Engineer: The target is a four helix bundle protein from Candidatus Woesebacteria: MSSSFGGIPRSLERGGCHKITKKFPKDELYGVISQLRRASSSVPANIVEGFYRHSTKELINFLFNARGSTGEVIYFLLLSKDLGYIDQERYIKMREKCELLAMSINALINSLNKK

The starting antibody Fv, its heavy (HC) and light (LC) chains each numbered sequentially, is: VH: DVQLQESGPSLVKPSQTLSLTCSVTGDSSTGLYPSWIRKFPGNRLEYMGYVLDNGFTDYNPSLKSRISITRDTSKNQYYLDLNSVTTEDTATYYCANYIEPYWGQGTLVTVSA VL: DIVLTQSPATLSVTPGNSVSLSCRASQSVGMNLHWYQQKSHESPRLLIKYATDRASGIPSRFRGRGRGTRFRLSINSVETEDFGMYFCQQSTFGQFTFGGGTKLEIK

The two are predicted to dock like this:
């Protein structure tokens, strides 16, 4: 079920946000590092939680939460770029992944609402 | 690189269903999110919707009751059906990939009695 | 819905001069604003993605700037091949809308 998005949520968390924050300054450990890692892990967590729920209504609510967390990832990626922790090329690449994930979550919500 | 090409009828009568095919060839580094966009005679562009590899769709709310976008993965083809057309649906129809340089050449569809 | 308002509707320029095109969003789109060019009888061509990042193969005379609700596309030293329609497009969270366009024409 979590793989229905092509593994993008886990890739964003493990292969993206966790990896890039390893090189951030240590004084960001409880700042930008913590926030970016929390936001990126919340995306797949909400998707998985939604699929374990009883009703379509509950699933949709968790998908809204996952979409919100995707927006938080985008914000902290932009902040990381503005502070010089990642370059423009990396920011654009990771942001594109986030935008495509948001499209996929939105399409699932709309598909579920057609019933 | 990816190439997209629209095909289908150029003339459709009012109240009928407009049906178009998007044929896709080549590879994309970011994946494929084929979408349909149309351009009206007044140069206004309208995003119609898309379909994902898993069959999920998202449609422009203004078209929601009339539009269907589907796919055939074995043929690498994507389809647009727009029901109950009127002359206001006359437009050039494009298939494109999300925020990428990959747009089809477009096909003009005229809705006329 | 997020409405994009482009101005001016038409912009007349002598080749060699520079221009700036405006796109205003009814609410913040962050940097989820993209610019397309469409010449007569051609498909739209992506110029700028995410407000500032030129697409592959786009000449450096095209520059995008802005964030939030106000965006501009600048074309330094307009060339004859630049005449046509210019559209902004936003992609915030599954809402994809286009501006009404700016026609760039020879003076």

Analyst: Every structure and binding outcome here is a prediction from a modelled interface, not a measurement.

Engineer: Tell me if LC N32Y compromises binding.

Analyst: Yes, predicted binding suffers. This CDR-L1 asparagine hydrogen bonds to target R95 and E99, and the tyrosine design has no reliable placement on the target. The ring may be too bulky for that polar spot. We keep the starting design.

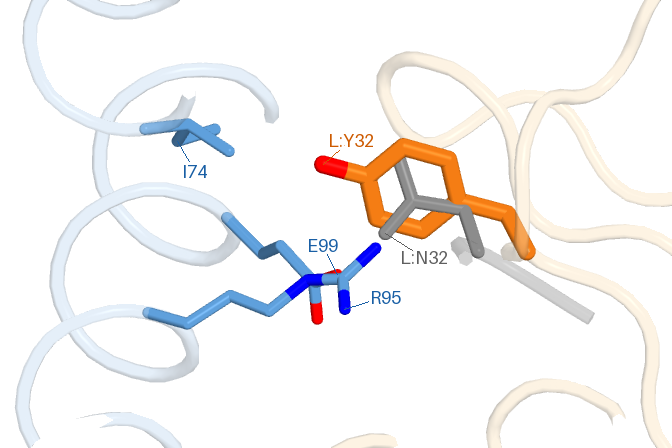
LC N32Y, with the old side chain gray, the new one orange, and target I74, R95 and E99 blue. These views use one predicted model apiece and draw its polar contacts as dashes; a bond that most other predictions lack is treated as absent in the text.

Engineer: Say what HC L52D does to the interaction.

Analyst: It tightens the modelled interaction and becomes the running best. The CDR-H2 leucine rests against target S104 and A107, which aspartate only grazes. HC Y33 gains contact with target M103 and a hydrogen bond to S104, and HC F56 reaches target S111. Meanwhile, HC D58 leaves target A107 and HC Y98 leaves target L100. The smaller residue may let its neighbours settle more favorably.

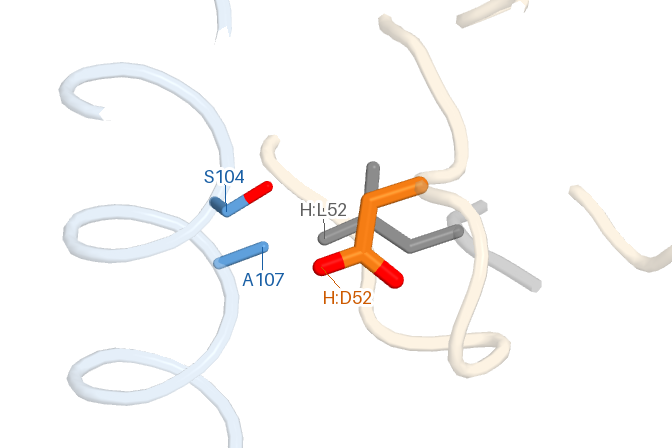
HC L52D beside target S104 and A107.

Engineer: True or false: with LC K49D, the design no longer binds as well as the running best.

Analyst: True, it is predicted to bind far less well. This framework lysine forms a salt bridge with target E96. Aspartate probably turns attraction into repulsion, and no dependable pose emerges. Lysine stays.

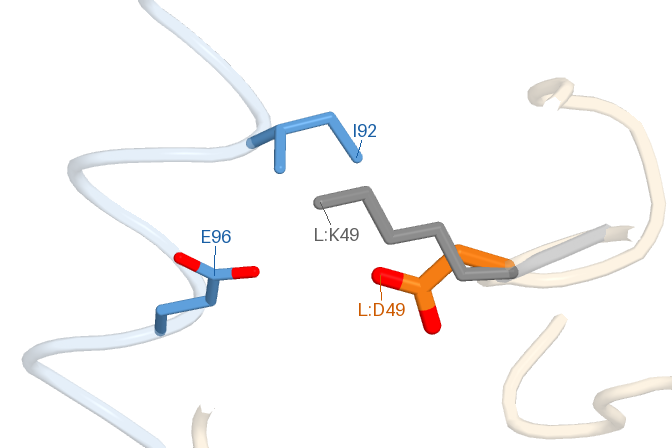
LC K49D laid onto the earlier pose, near target I92 and E96.

Engineer: Sort HC Y50L into stronger binder, weaker binder or no change.

Analyst: A much weaker binder in the prediction, so tyrosine stays. From CDR-H2, it lies against target M103 and hydrogen bonds to that residue's backbone. Leucine has neither the ring nor the hydroxyl, which may be why its docking is uncertain.

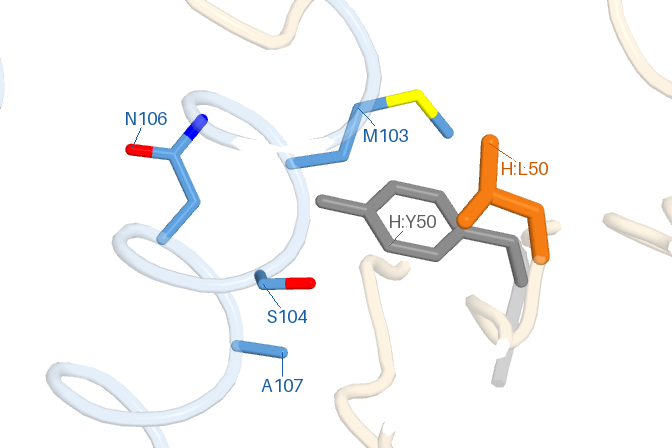
HC Y50L overlaid on the earlier pose, with target M103, S104, N106 and A107.

Engineer: Does HC Y98G with LC M31R cost us anything?

Analyst: Yes, a great deal of predicted binding, and neither is kept. HC Y98 in CDR-H3 contacts target M103, while LC M31 in CDR-L1 contacts target L78. Glycine removes a ring and arginine adds positive charge, but the resulting pose is unreliable and their effects can't be separated.

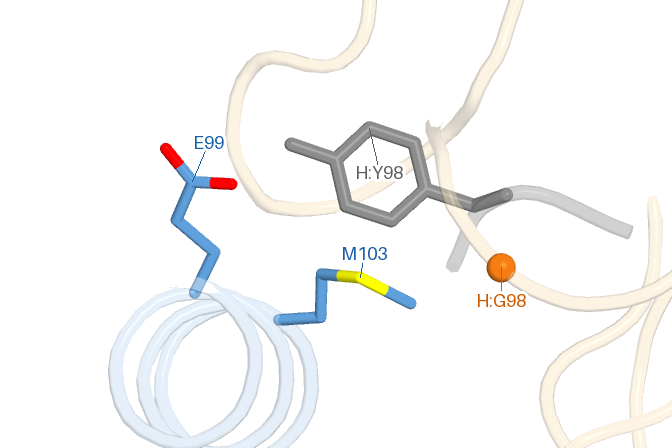
HC Y98G near target E99 and M103.

Engineer: Verdict on HC D58E?

Analyst: Detrimental, as computed. The CDR-H2 aspartate hydrogen bonds to target N110, while the glutamate design has no well-defined pose. The charge is unchanged, so the extra length is the likely problem. Aspartate remains.

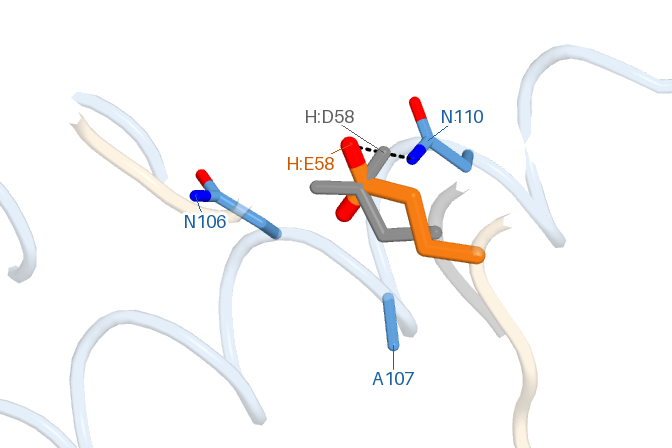
HC D58E with target N106, A107 and N110.

Engineer: Tell me whether HC Y33P compromises binding.

Analyst: It does in the model, so we drop it. The CDR-H1 tyrosine covers target L100 and M103 and hydrogen bonds to S104. Proline lacks that reach and may distort the loop, though the complex is too uncertain to show it.

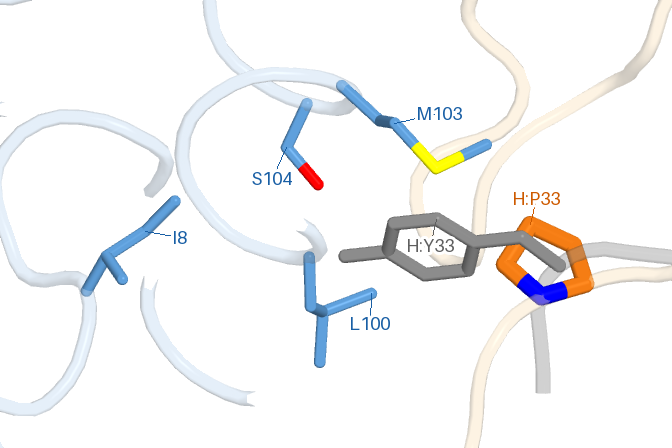
HC Y33P among target I8, L100, M103 and S104.

Engineer: Say what HC D53L and LC F93Y do together.

Analyst: They greatly loosen the predicted interaction, and both are discarded. HC D53 in CDR-H2 has no consistent target contact, and LC F93 in CDR-L3 leans on target R67. With no trustworthy pose afterwards, the contacts don't reveal whether the lost charge or the added hydroxyl matters.

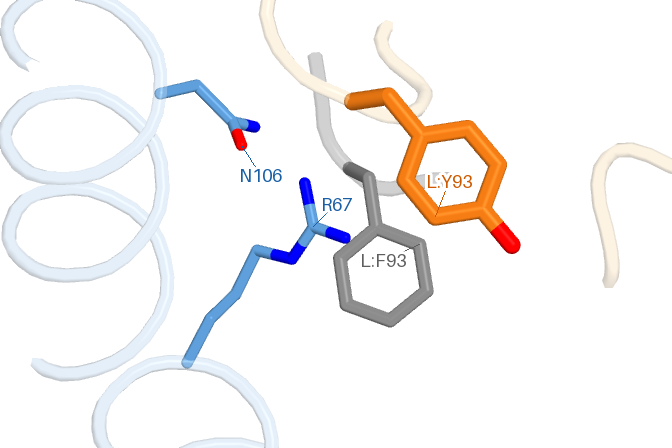
LC F93Y beside target R67 and N106.

Engineer: True or false: HC N54R binds less well than the running best.

Analyst: False; it is predicted to bind better, and we carry it forward. The CDR-H2 asparagine hydrogen bonds to target S4. Arginine bonds to the backbones of target S4 and S104 and lies against F5, so its length seems to help it bridge separate stretches of helix. LC D53 also gains contact with target Q88.

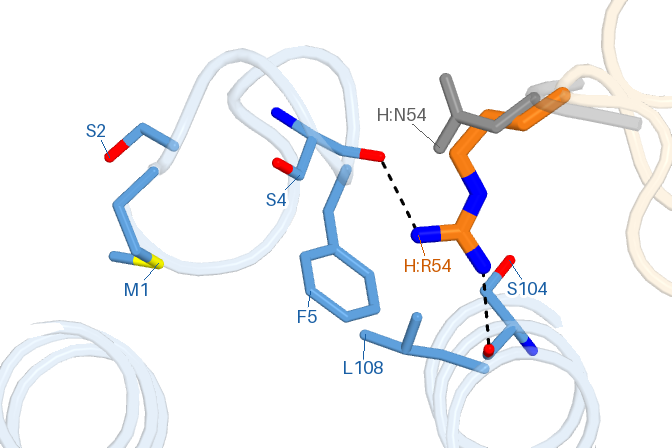
HC N54R with target S4, F5, S104 and L108.

Engineer: Sort HC R54D plus HC Y98G: stronger, weaker or no change?

Analyst: Far weaker, by prediction, with no settled pose. The pair removes both the arginine bridge and the ring lying on target E99 and M103. Either loss could matter, and the running best stands.

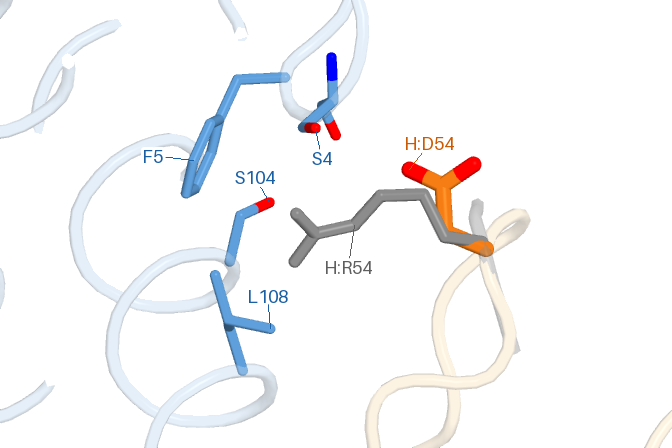
HC R54D laid onto the earlier pose, near target S4, F5, S104 and L108.

Engineer: Does HC Y98F cost us any binding?

Analyst: Yes, the computed loss is large, so tyrosine stays. Phenylalanine keeps the ring that meets target E99 and M103, yet the design no longer docks convincingly. That implicates the hydroxyl, although the contacts show no hydrogen bond to the target that would explain it.

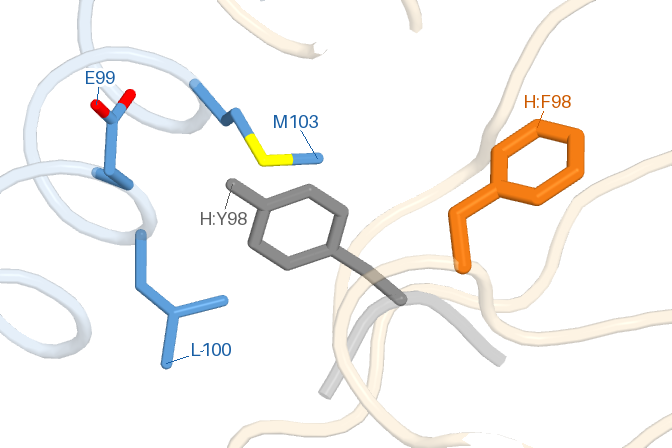
HC Y98F overlaid on the earlier pose, with target E99, L100 and M103.

Engineer: Verdict on HC Y33H with LC M31D?

Analyst: Beneficial in the model, and both join the running best. Histidine keeps tyrosine's contact with target L100 but here loses M103 and S104. LC D31 trades methionine's contact with target L78 for a hydrogen bond to Y91 and a salt bridge with R95, while LC N32 loses its bond to that arginine. The charge pairing plausibly helps, but neither mutation is tested alone.

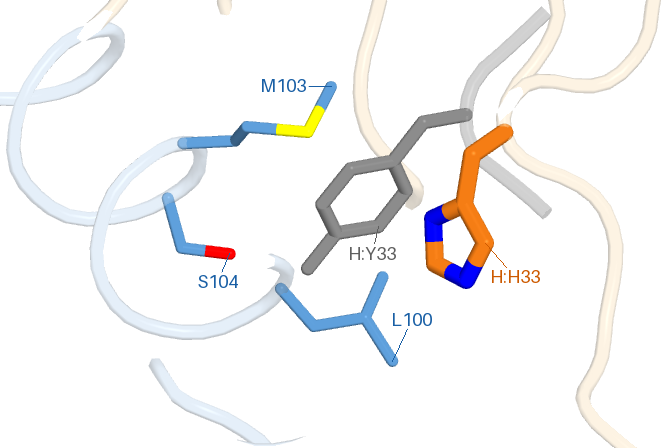
HC Y33H beside target L100, M103 and S104.

Engineer: Tell me if HC T57S with LC N32S compromises binding.

Analyst: It doesn't; predicted binding strengthens, and both are kept. In CDR-H2, threonine only brushes target A107 and N110, whereas serine bonds to N110 through its own backbone. LC S32 hydrogen bonds to target R95, where asparagine was just skimming R95 and E99. HC D58 regains target A107, and HC I99 loses target L100. Smaller side chains may ease the fit, though the credit belongs to the pair.

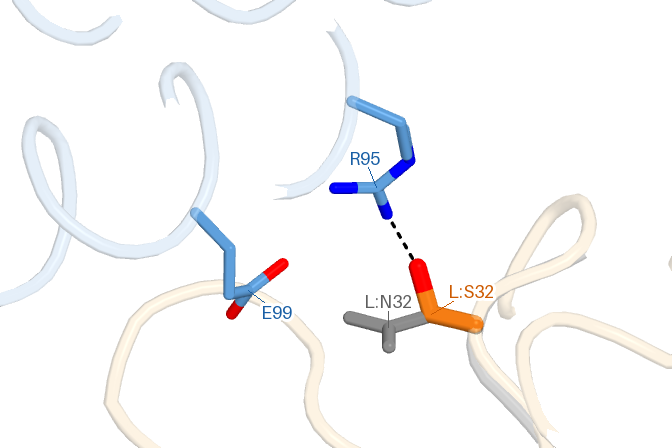
LC N32S near target R95 and E99.

Engineer: Say what LC D53Y does to the interaction.

Analyst: Nothing notable; the modelled interaction holds. The CDR-L2 aspartate hydrogen bonds to target Q88 and touches I92. Tyrosine rests against both, perhaps making up for the lost bond with added surface. We keep aspartate.

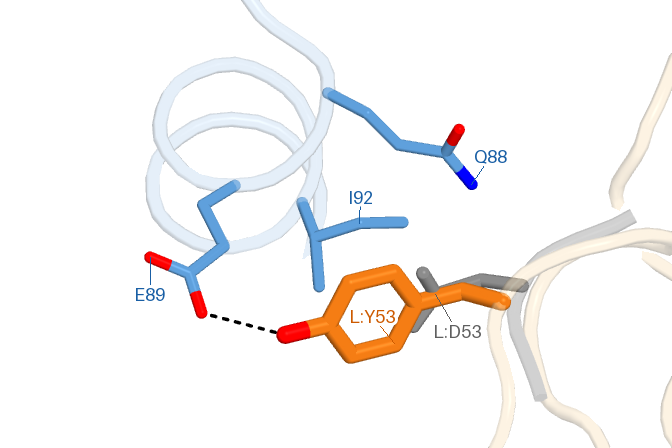
LC D53Y with target Q88, E89 and I92.

Engineer: True or false: HC Y50E with LC D31E falls short of the running best.

Analyst: True, expected binding is far weaker, and neither is adopted. HC E50 replaces the ring on target M103 and its backbone bond with a charge beside a nonpolar residue. LC E31 lengthens an acid already fitted to target L78, Y91 and R95. Either could be disruptive, and the new pose is unresolved.

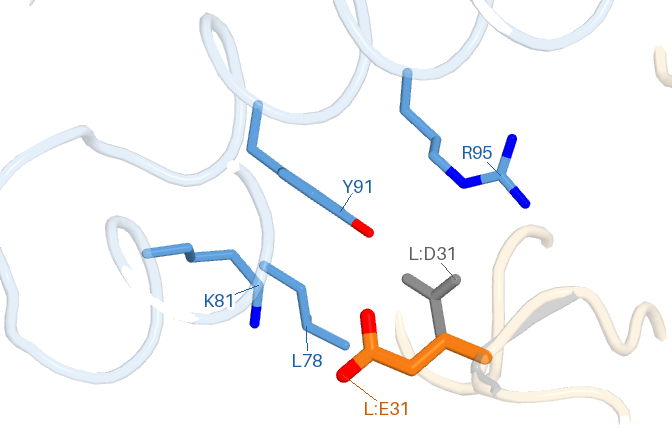
LC D31E laid onto the earlier pose, near target L78, K81, Y91 and R95.

Engineer: Sort HC I99L into stronger, weaker or no change.

Analyst: No real change is predicted. The CDR-H3 isoleucine touches target E96, while leucine makes no lasting contact, and HC R54 loses its bond to the target S4 backbone. Those contacts appear dispensable here. Isoleucine stays.

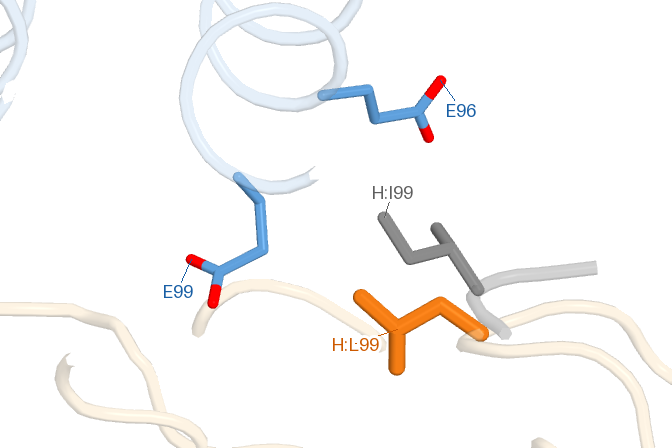
HC I99L beside target E96 and E99.

Engineer: Which design is best overall?

Analyst: The one carrying HC Y33H, L52D, N54R and T57S with LC M31D and N32S. It is predicted to bind far better than the start, with a confidently modelled interface: VH: DVQLQESGPSLVKPSQTLSLTCSVTGDSSTGLHPSWIRKFPGNRLEYMGYVDDRGFSDYNPSLKSRISITRDTSKNQYYLDLNSVTTEDTATYYCANYIEPYWGQGTLVTVSA VL: DIVLTQSPATLSVTPGNSVSLSCRASQSVGDSLHWYQQKSHESPRLLIKYATDRASGIPSRFRGRGRGTRFRLSINSVETEDFGMYFCQQSTFGQFTFGGGTKLEIK

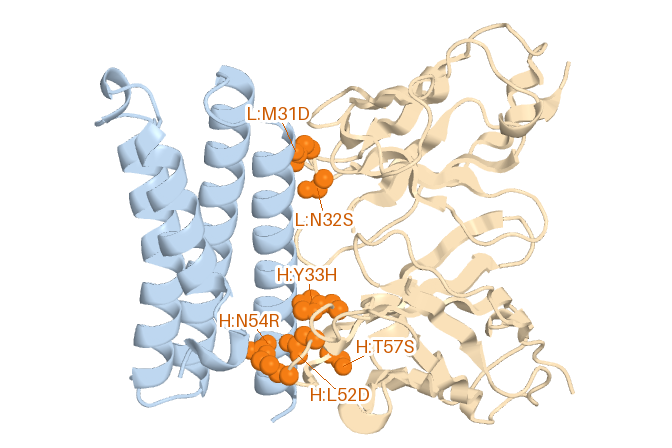
The final complex, with the target pale blue, the binder pale orange and side chains that differ from the start as orange spheres.

Engineer: What does this target want from a binder?

Analyst: The predictions favor rings around target M103, especially tyrosines at HC 50 and 98, alongside LC F96 and HC H33. In the final model, that histidine touches target L100 and M103 and bonds to S104 and the L100 backbone. Nearby, they favor aspartate over leucine at HC 52 and a long hydrogen bond donor at HC 54, with HC F56 covering target A107, L108 and S111.

On the light chain, they favor complementary charge: LC K49 opposite target E96, and LC D31 opposite target R95. Small serines suit LC 32 and HC 57, though the support for these, LC D31 and HC H33 comes from paired mutations. LC 53 and HC 99 tolerate the alternatives tried.

They argue against an acid at LC 49, a bulky ring at LC 32, proline at HC 33, a longer acid at HC 58, and replacing either central tyrosine, even with phenylalanine at HC 98.